# Mutating a minibinder against 3-hydroxyacyl-ACP dehydratase

The target was 3-hydroxyacyl-ACP dehydratase from Spirosoma.

Target sequence: MQPFLHQTGFYTIRTCTGDRQQLRATICFNRDHTIYAGHFPDRPITPGVCLYQLVKEIGMLGWQLPLRLLRAGSMKFLRLVPPTDPDIIVSLRADWTDETTVSVAATVQSGEHVAGKFQVVFSTLSYS

Starting binder sequence: MSYEYRFEYDDDPEEDTEPLTISADYDDEDSILYILEVSKDKLTIVIENLKTGKKTRYTFPAR

Computed backbone of the complex, before any changes:
Amino acid sequence: MQPFLHQTGFYTIRTCTGDRQQLRATICFNRDHTIYAGHFPDRPITPGVCLYQLVKEIGMLGWQLPLRLLRAGSMKFLRLVPPTDPDIIVSLRADWTDETTVSVAATVQSGEHVAGKFQVVFSTLSYS
Amino acid sequence: MSYEYRFEYDDDPEEDTEPLTISADYDDEDSILYILEVSKDKLTIVIENLKTGKKTRYTFPAR
């Protein structure tokens, strides 16, 4: 799959470093994106589903692999993330159970505070 | 503020889409259903306010 949020400018990546076992990226959301007018009027907040999709896309971009969700163990949303928060940090730790299956523990931080935590399993197999 | 998220997904590898549903309860007023679908050509997010029934669809790339 393609990293559609990144490709369409929903966020920009400042840095992305790591290896097959871990990734760390810094990003900024696009505060002018139309989704924020609806979510929510006069109180723009990044949708929780977009935090999940951000994690998946950083994995795809950083490992240069497609990722498809097989299972979600947990998703925890601990703080609201306005699009104007500076220095959003996405961290992934990978446990490859075989060449095409990866268990990921991820966090999304806003500054010093963890805003989201994810435990998910992806396949790297692409389908047509 | 508190969030509860539940998710449903289809893990059929022959699918053109990857549907994921998340619900969230914002503290003071809104229950929101997110529906995320990914296909070869686009990502779609539907945001539904369960209290009001209002639905908005966002497509990446935009149509």

All structures, and all judgments of whether binding rose, fell or held steady, were computed rather than measured.

## Variant 1

The pair p.Phe7Gln + p.Tyr58Phe was predicted to diminish binding, so the starting design was kept. In a binder loop, Phe7 had rested against target Ala72 and Met75, whereas glutamine only grazed Ala72. On binder strand 4, Phe58 kept the tyrosine's contact with target Ile35 and added Thr34. With contact lost at one site and gained at the other, the cause remained unclear.

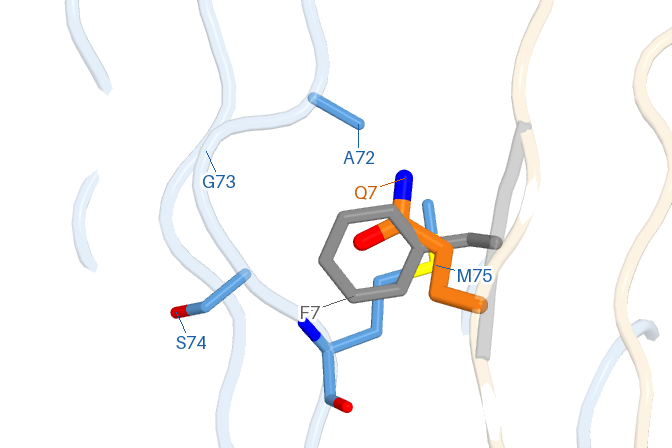
Mutation p.Phe7Gln near target Ala72 and Met75, with the old binder laid onto the new pose (old side chain gray, new orange, target residues blue). Only one of the repeated predictions is pictured each time, with dashes for its possible hydrogen bonds; the text counts only contacts that most of the models share.

## Variant 2

With p.Pro13Tyr + p.Tyr34Ser + p.Leu43Ile + p.Phe60Lys, predicted affinity decreased sharply, and the set was dropped. The binder could not be placed reliably, leaving its new contacts unknown. Previously, its Tyr34 had hydrogen-bonded to target His39, while its Leu43 and Phe60 had covered target Phe4 and Leu5. Exchanging interface aromatics for small or charged residues plausibly undermined both patches.

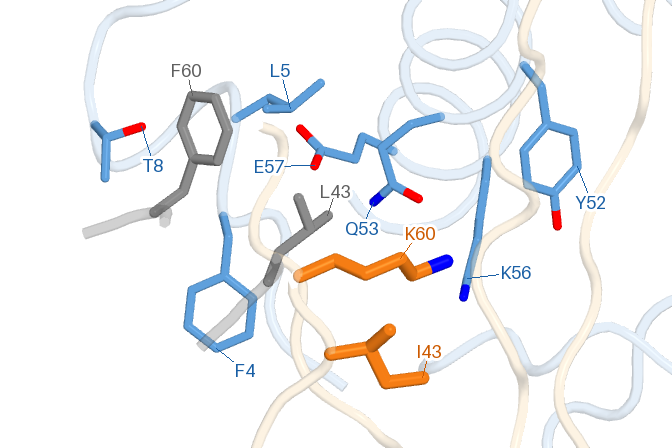
Mutations p.Phe60Lys + p.Leu43Ile near target Phe4, Leu5 and Gln53, with the variant laid onto the earlier design's pose.

## Variant 3

The combination p.Glu15Leu + p.Leu20Phe was computed to be unfavorable and was discarded. Binder loop position 15 lost a faint contact with target Tyr127. On strand 1, Phe20 still met target Tyr52 and Leu69 and also reached Met75. However, binder Glu18 lost its salt bridge to target Lys56, its contact with Arg68 and its hydrogen bond to the Leu69 backbone. The bulkier ring may have displaced this neighboring loop.

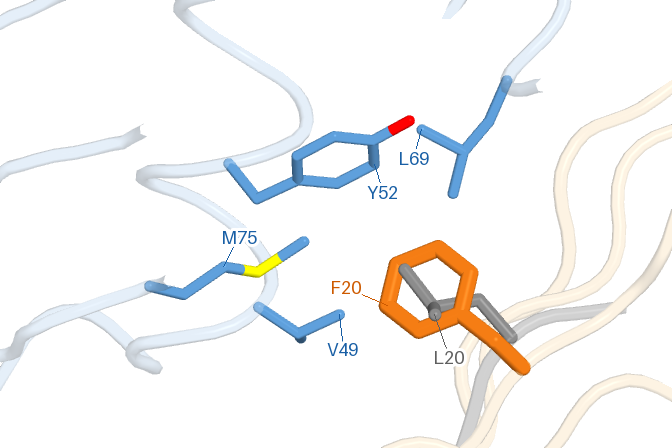
Mutation p.Leu20Phe among target Val49, Tyr52, Leu69 and Met75.

## Variant 4

The pair p.Phe7Gln + p.Val38Thr was predicted to boost binding, making this the best design so far and the basis for the next variant. Binder residue 7 let go of target Ala72 and Met75. On strand 2, Val38 had leaned on target Met1 and Phe4, while threonine only brushed these and Lys56. The thinner contacts did not explain the gain, although a hydroxyl might suit a site near lysine. Since Gln7 had also appeared in variant 1, the accompanying mutation evidently mattered.

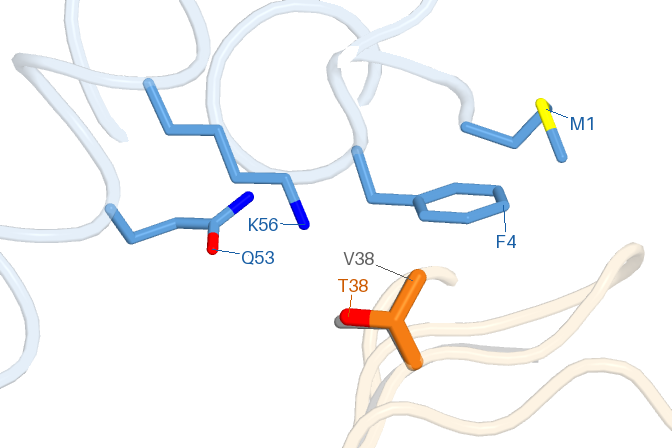
Mutation p.Val38Thr beside target Met1, Phe4, Gln53 and Lys56.

## Variant 5

Predicted affinity decreased greatly with p.Tyr3Phe + p.Tyr26Leu + p.Asp30Met + p.Leu36Val, and none was retained. Binder Tyr26, on strand 1, had nestled among target His39, Phe40, Ile45 and Leu80 and hydrogen-bonded to the Gly48 backbone. Leucine, lacking both ring and hydroxyl, reached only Phe40. The shorter binder Val36 lost target Tyr52, while binder positions 3 and 30 kept their partners. The two smaller side chains were therefore the likeliest causes.

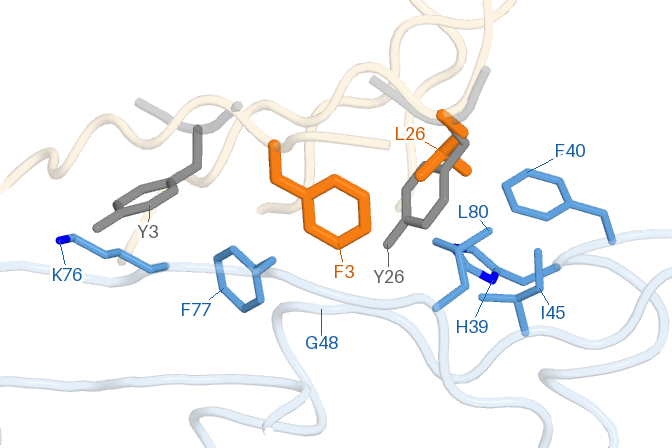
Mutations p.Tyr26Leu + p.Tyr3Phe with target His39, Phe40, Phe77 and Leu80.

## Variant 6

The set p.Leu20Phe + p.Ile22Ala + p.Tyr34His + p.Leu43Ile was computed to be strongly unfavorable and was rejected. No trustworthy arrangement of the complex emerged. All of these binder strand positions had touched the target, with Ile22 and Tyr34 converging on target Val49. A tiny alanine and a more polar histidine may have covered that hydrophobic spot poorly.

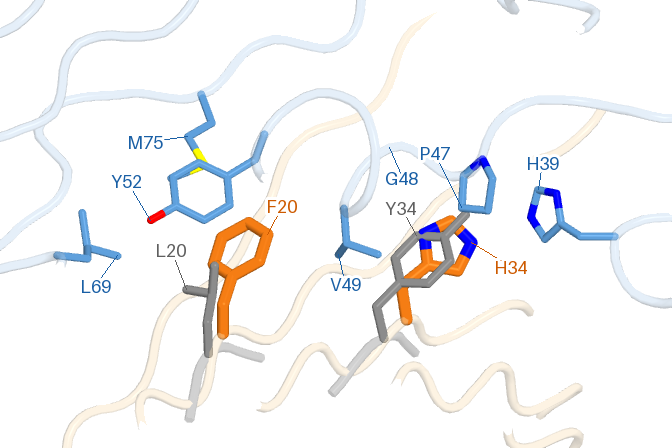
Mutations p.Tyr34His + p.Leu20Phe with target His39, Val49, Tyr52 and Leu69.

## Variant 7

Predicted affinity was essentially unchanged by p.Tyr3Met + p.Glu18Gln + p.Asp27Glu + p.Thr38Glu, so the best design so far stood. Neutral Gln18 lost the binder's salt bridge to target Lys56, but binder Glu38 formed one with the same lysine, possibly compensating. In the binder's loops, Glu27 preserved the bridge to target Arg43, and Met3 stayed against target Phe77 while adding Gly48.

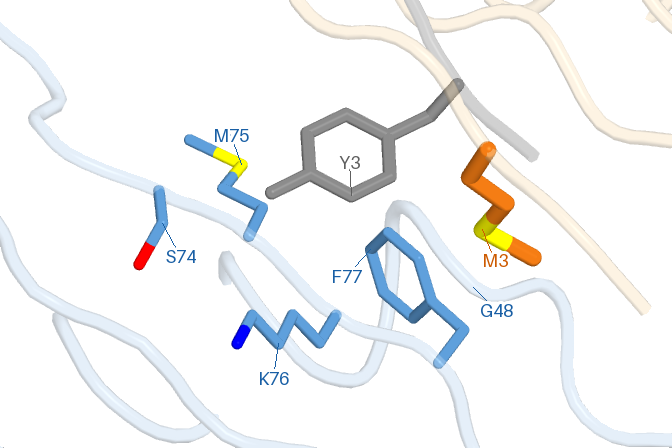
Mutation p.Tyr3Met near target Gly48, Met75 and Phe77.

## Variant 8

Together, p.Tyr34Thr + p.Lys40Arg were predicted to diminish binding severely and were dropped. From binder strand 2, Tyr34 had spanned target His39, Pro47 and Val49 and hydrogen-bonded to the histidine. Threonine retained only Val49, and binder Asp30, Ile45 and Ile47 also lost contacts. Because binder loop position 40 merely skimmed the target before and after, the missing tyrosine was the more probable cause. Threonine offered a hydroxyl too, but with far less reach.

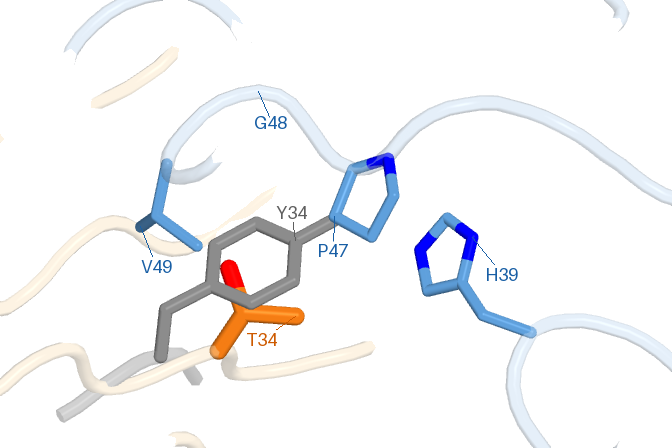
Mutation p.Tyr34Thr facing target His39, Pro47, Gly48 and Val49.

## Variant 9

The pair p.Ser2Ala + p.Lys40Pro was computed to be neutral and was not adopted. Binder position 2 made no lasting contact either way, while Pro40 settled against target Tyr127. Binder Glu18 lost some contacts, and binder Asp28 and Glu29 replaced Asp27 as partners of target Arg43. These gains and losses may have balanced.

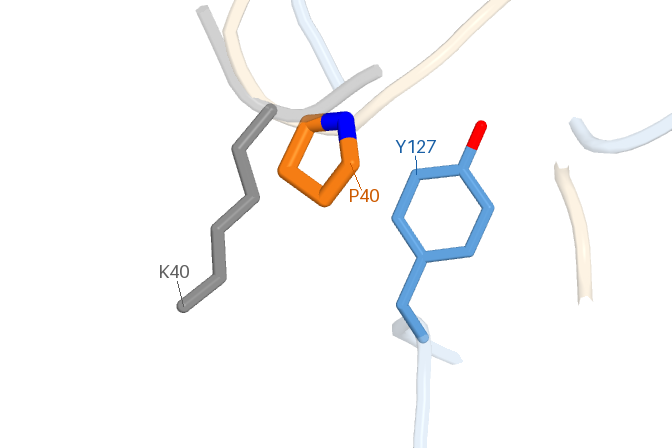
Mutation p.Lys40Pro next to target Tyr127.

## Variant 10

A large decrease in predicted affinity followed p.Tyr5Phe + p.Asp27Asn + p.Leu36Lys + p.Pro61Ser, which were discarded. On binder strand 2, Leu36 had lain against target Val49 and Tyr52. Lysine lost Tyr52 and brought a positive charge near target Lys56, probably causing repulsion. In the binder's loops, Asn27 gave up the salt bridge to target Arg43, Phe5 left target Met75, and Ser61 scarcely reached target Phe4. Any of these could have contributed.

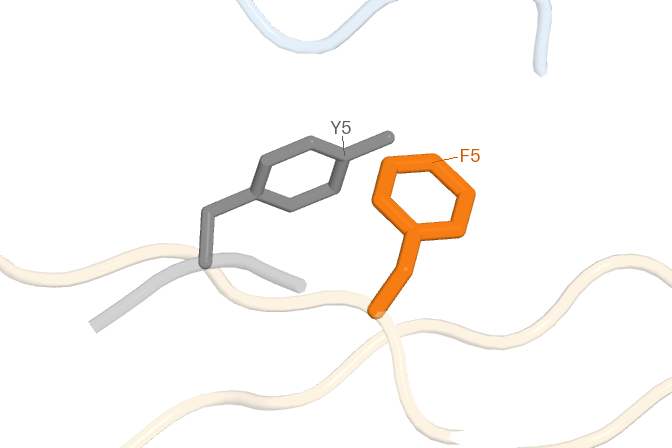
Mutation p.Tyr5Phe, with the old binder laid onto the new pose and no target residue near enough to draw.

## Variant 11

The mutations p.Tyr26Gly + p.Lys42Trp were computed to be highly unfavorable and were not kept. Having no side chain, glycine lost all of binder Tyr26's contacts, and nearby Asp27 and Asp30 parted from target Arg43 and Phe40, respectively. Binder position 42, on strand 3, still only grazed target Phe4. As in variant 5, this suggested that Tyr26 anchored its part of the binder.

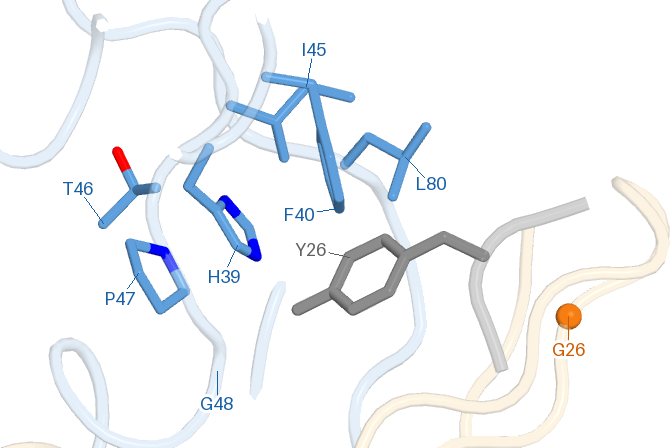
Mutation p.Tyr26Gly amid target His39, Phe40, Ile45, Gly48 and Leu80.

## Variant 12

With p.Asp30Ser + p.Ile32Thr + p.Tyr34Phe + p.Lys40Glu, predicted affinity decreased steeply, leaving the best design so far in place. Binder Phe34 preserved the ring's contacts but lacked the hydrogen bond to target His39. On the same strand, Ser30 and Thr32 largely withdrew from target Phe40, while binder Glu40 remained peripheral. The lost hydroxyl and the uncovered target phenylalanine were both plausible causes and could not be separated.

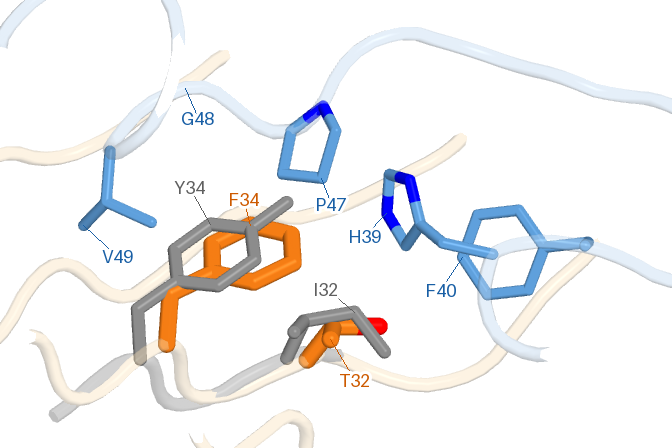
Mutations p.Tyr34Phe + p.Ile32Thr by target His39, Phe40, Pro47 and Val49.

## Variant 13

The set p.Thr17Ser + p.Glu18Lys + p.Lys42Ala + p.Tyr58Asp was predicted to diminish binding greatly and was rejected. Reversing the charge at binder position 18 removed the salt bridge to target Lys56, and binder Asp58 lost hydrophobic target Ile35. Binder positions 17 and 42 had been marginal. The whole binder shifted, losing contacts with target Phe40 and Arg43, perhaps because both new charges were mismatched to their surroundings.

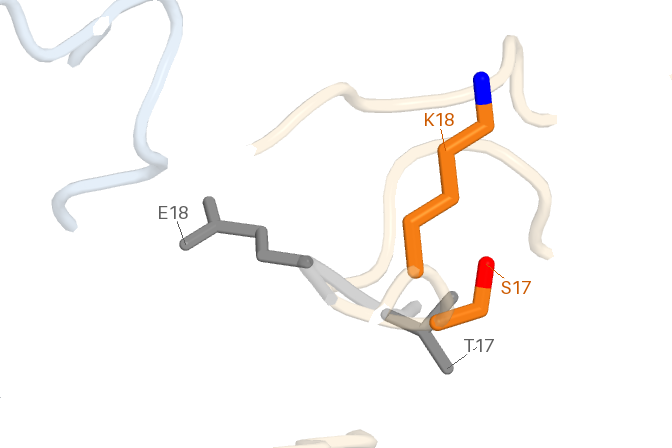
Mutations p.Glu18Lys + p.Thr17Ser, with the old binder laid onto the new pose and no target residue close enough to show.

## Variant 14

The combination p.Gln7Asn + p.Tyr9Leu + p.Leu36His + p.Ser39Ala was computed to be unfavorable and was set aside. Binder His36 kept target Val49 and Tyr52 and added a hydrogen bond to Gln53, while the other new residues made only glancing contacts. Meanwhile, binder Leu43, Ile45 and Ile47 lost target Leu5, Val49 and Ile35, respectively. New polar bonds apparently did not repay the loss of these hydrophobic contacts along strand 3.

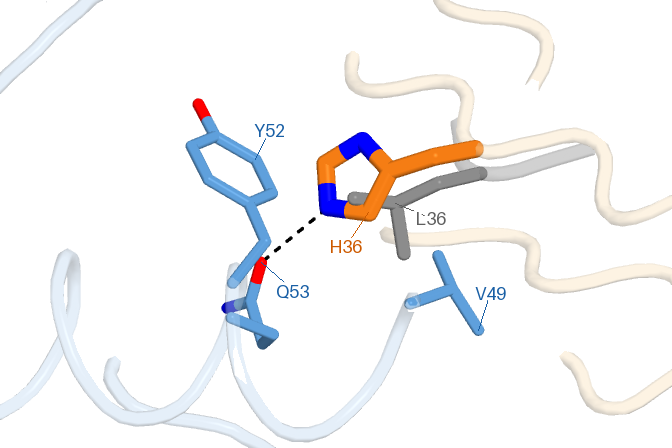
Mutation p.Leu36His against target Val49, Tyr52 and Gln53.

## Variant 15

Predicted affinity increased with p.Ala24Leu + p.Asp30Glu + p.Tyr58Phe + p.Arg63Gln, and all were carried forward in the best design so far. On binder strand 1, Leu24 reached target Phe77, where alanine had made no stable contact. Binder Phe58 touched target Thr34 as well as Ile35, binder Glu30 stayed on target Phe40, and the binder's terminal residue remained free. Added hydrophobic coverage was a plausible explanation, but no mutation was isolated, and Phe58 had also featured in the unfavorable variant 1.

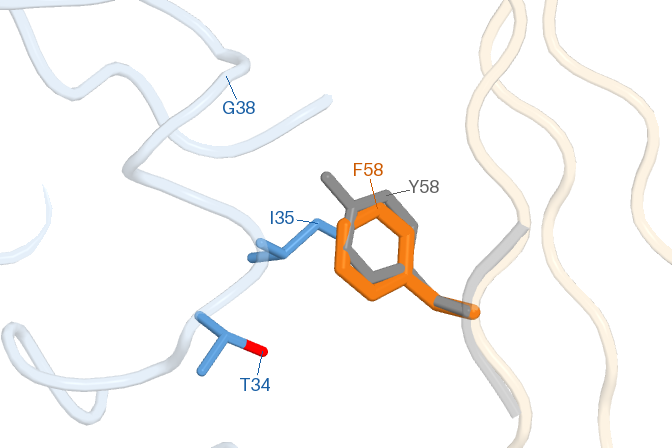
Mutation p.Tyr58Phe beside target Thr34, Ile35 and Gly38.

## Variant 16

The pair p.Glu4Leu + p.Lys42Arg left predicted binding about level and was not taken up. Binder loop position 4 engaged the target in neither form, and Arg42 kept lysine's charge and its light touch on target Phe4. Both sites seemed too peripheral for these exchanges to matter.

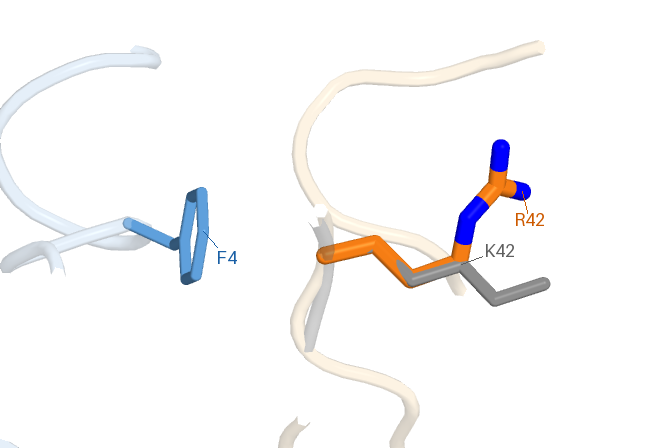
Mutation p.Lys42Arg near target Phe4.

## Variant 17

The mutations p.Ile22Leu + p.Thr56Arg were computed to be roughly neutral and were not retained. Binder Leu22 met target Val49 and Phe77, as its isomer had. On strand 4, Arg56 gained hydrogen bonds to the target backbone at Ile35 and Gly38. Binder Leu20, Leu36 and Pro61 lost hydrophobic contacts, however, which may have canceled any benefit.

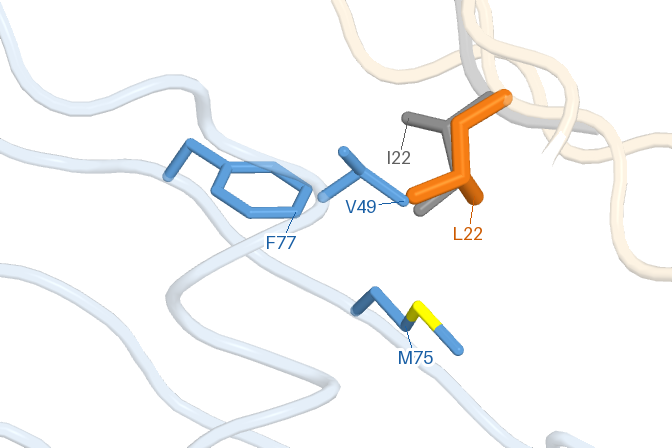
Mutation p.Ile22Leu with target Val49, Met75 and Phe77.

## The final design and what the target wants

Variant 15 was the best overall, with a confidently modelled interface and predicted binding far better than at the start. It carried p.Phe7Gln + p.Ala24Leu + p.Asp30Glu + p.Val38Thr + p.Tyr58Phe + p.Arg63Gln.

Final binder sequence: MSYEYRQEYDDDPEEDTEPLTISLDYDDEESILYILETSKDKLTIVIENLKTGKKTRFTFPAQ

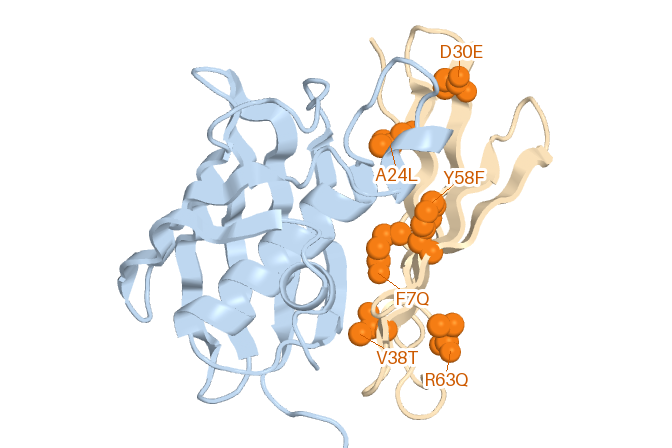
The whole final complex, with the target pale blue, the binder pale orange and side chains that differ from the start as orange spheres.

The predictions favored tyrosines at binder positions 26 and 34, whose rings covered the target surface around His39 while they hydrogen-bonded to that histidine or the Gly48 backbone. Every variant replacing either fared far worse, though always alongside other mutations.

They also favored a hydrophobic binder sheet: Leu20, Ile22, Leu24, Leu36 and Ile45 over the target surface around Val49, Tyr52 and Phe77; Ile32 on target Phe40; Ile47 and Phe58 on target Ile35; and Leu43 and Phe60 on target Phe4 and Leu5. Acidic residues at binder positions 18 and 27 suited target Lys56 and Arg43, although other acids could apparently stand in. Binder positions 2 and 4 tolerated the changes tried.

The computed results argued against shrinking the aromatic anchors, placing positive charge near target Lys56, or putting charged residues at binder positions 36, 58 and 60. They also gave no reward for new hydrogen bonds that came at the expense of existing hydrophobic contacts.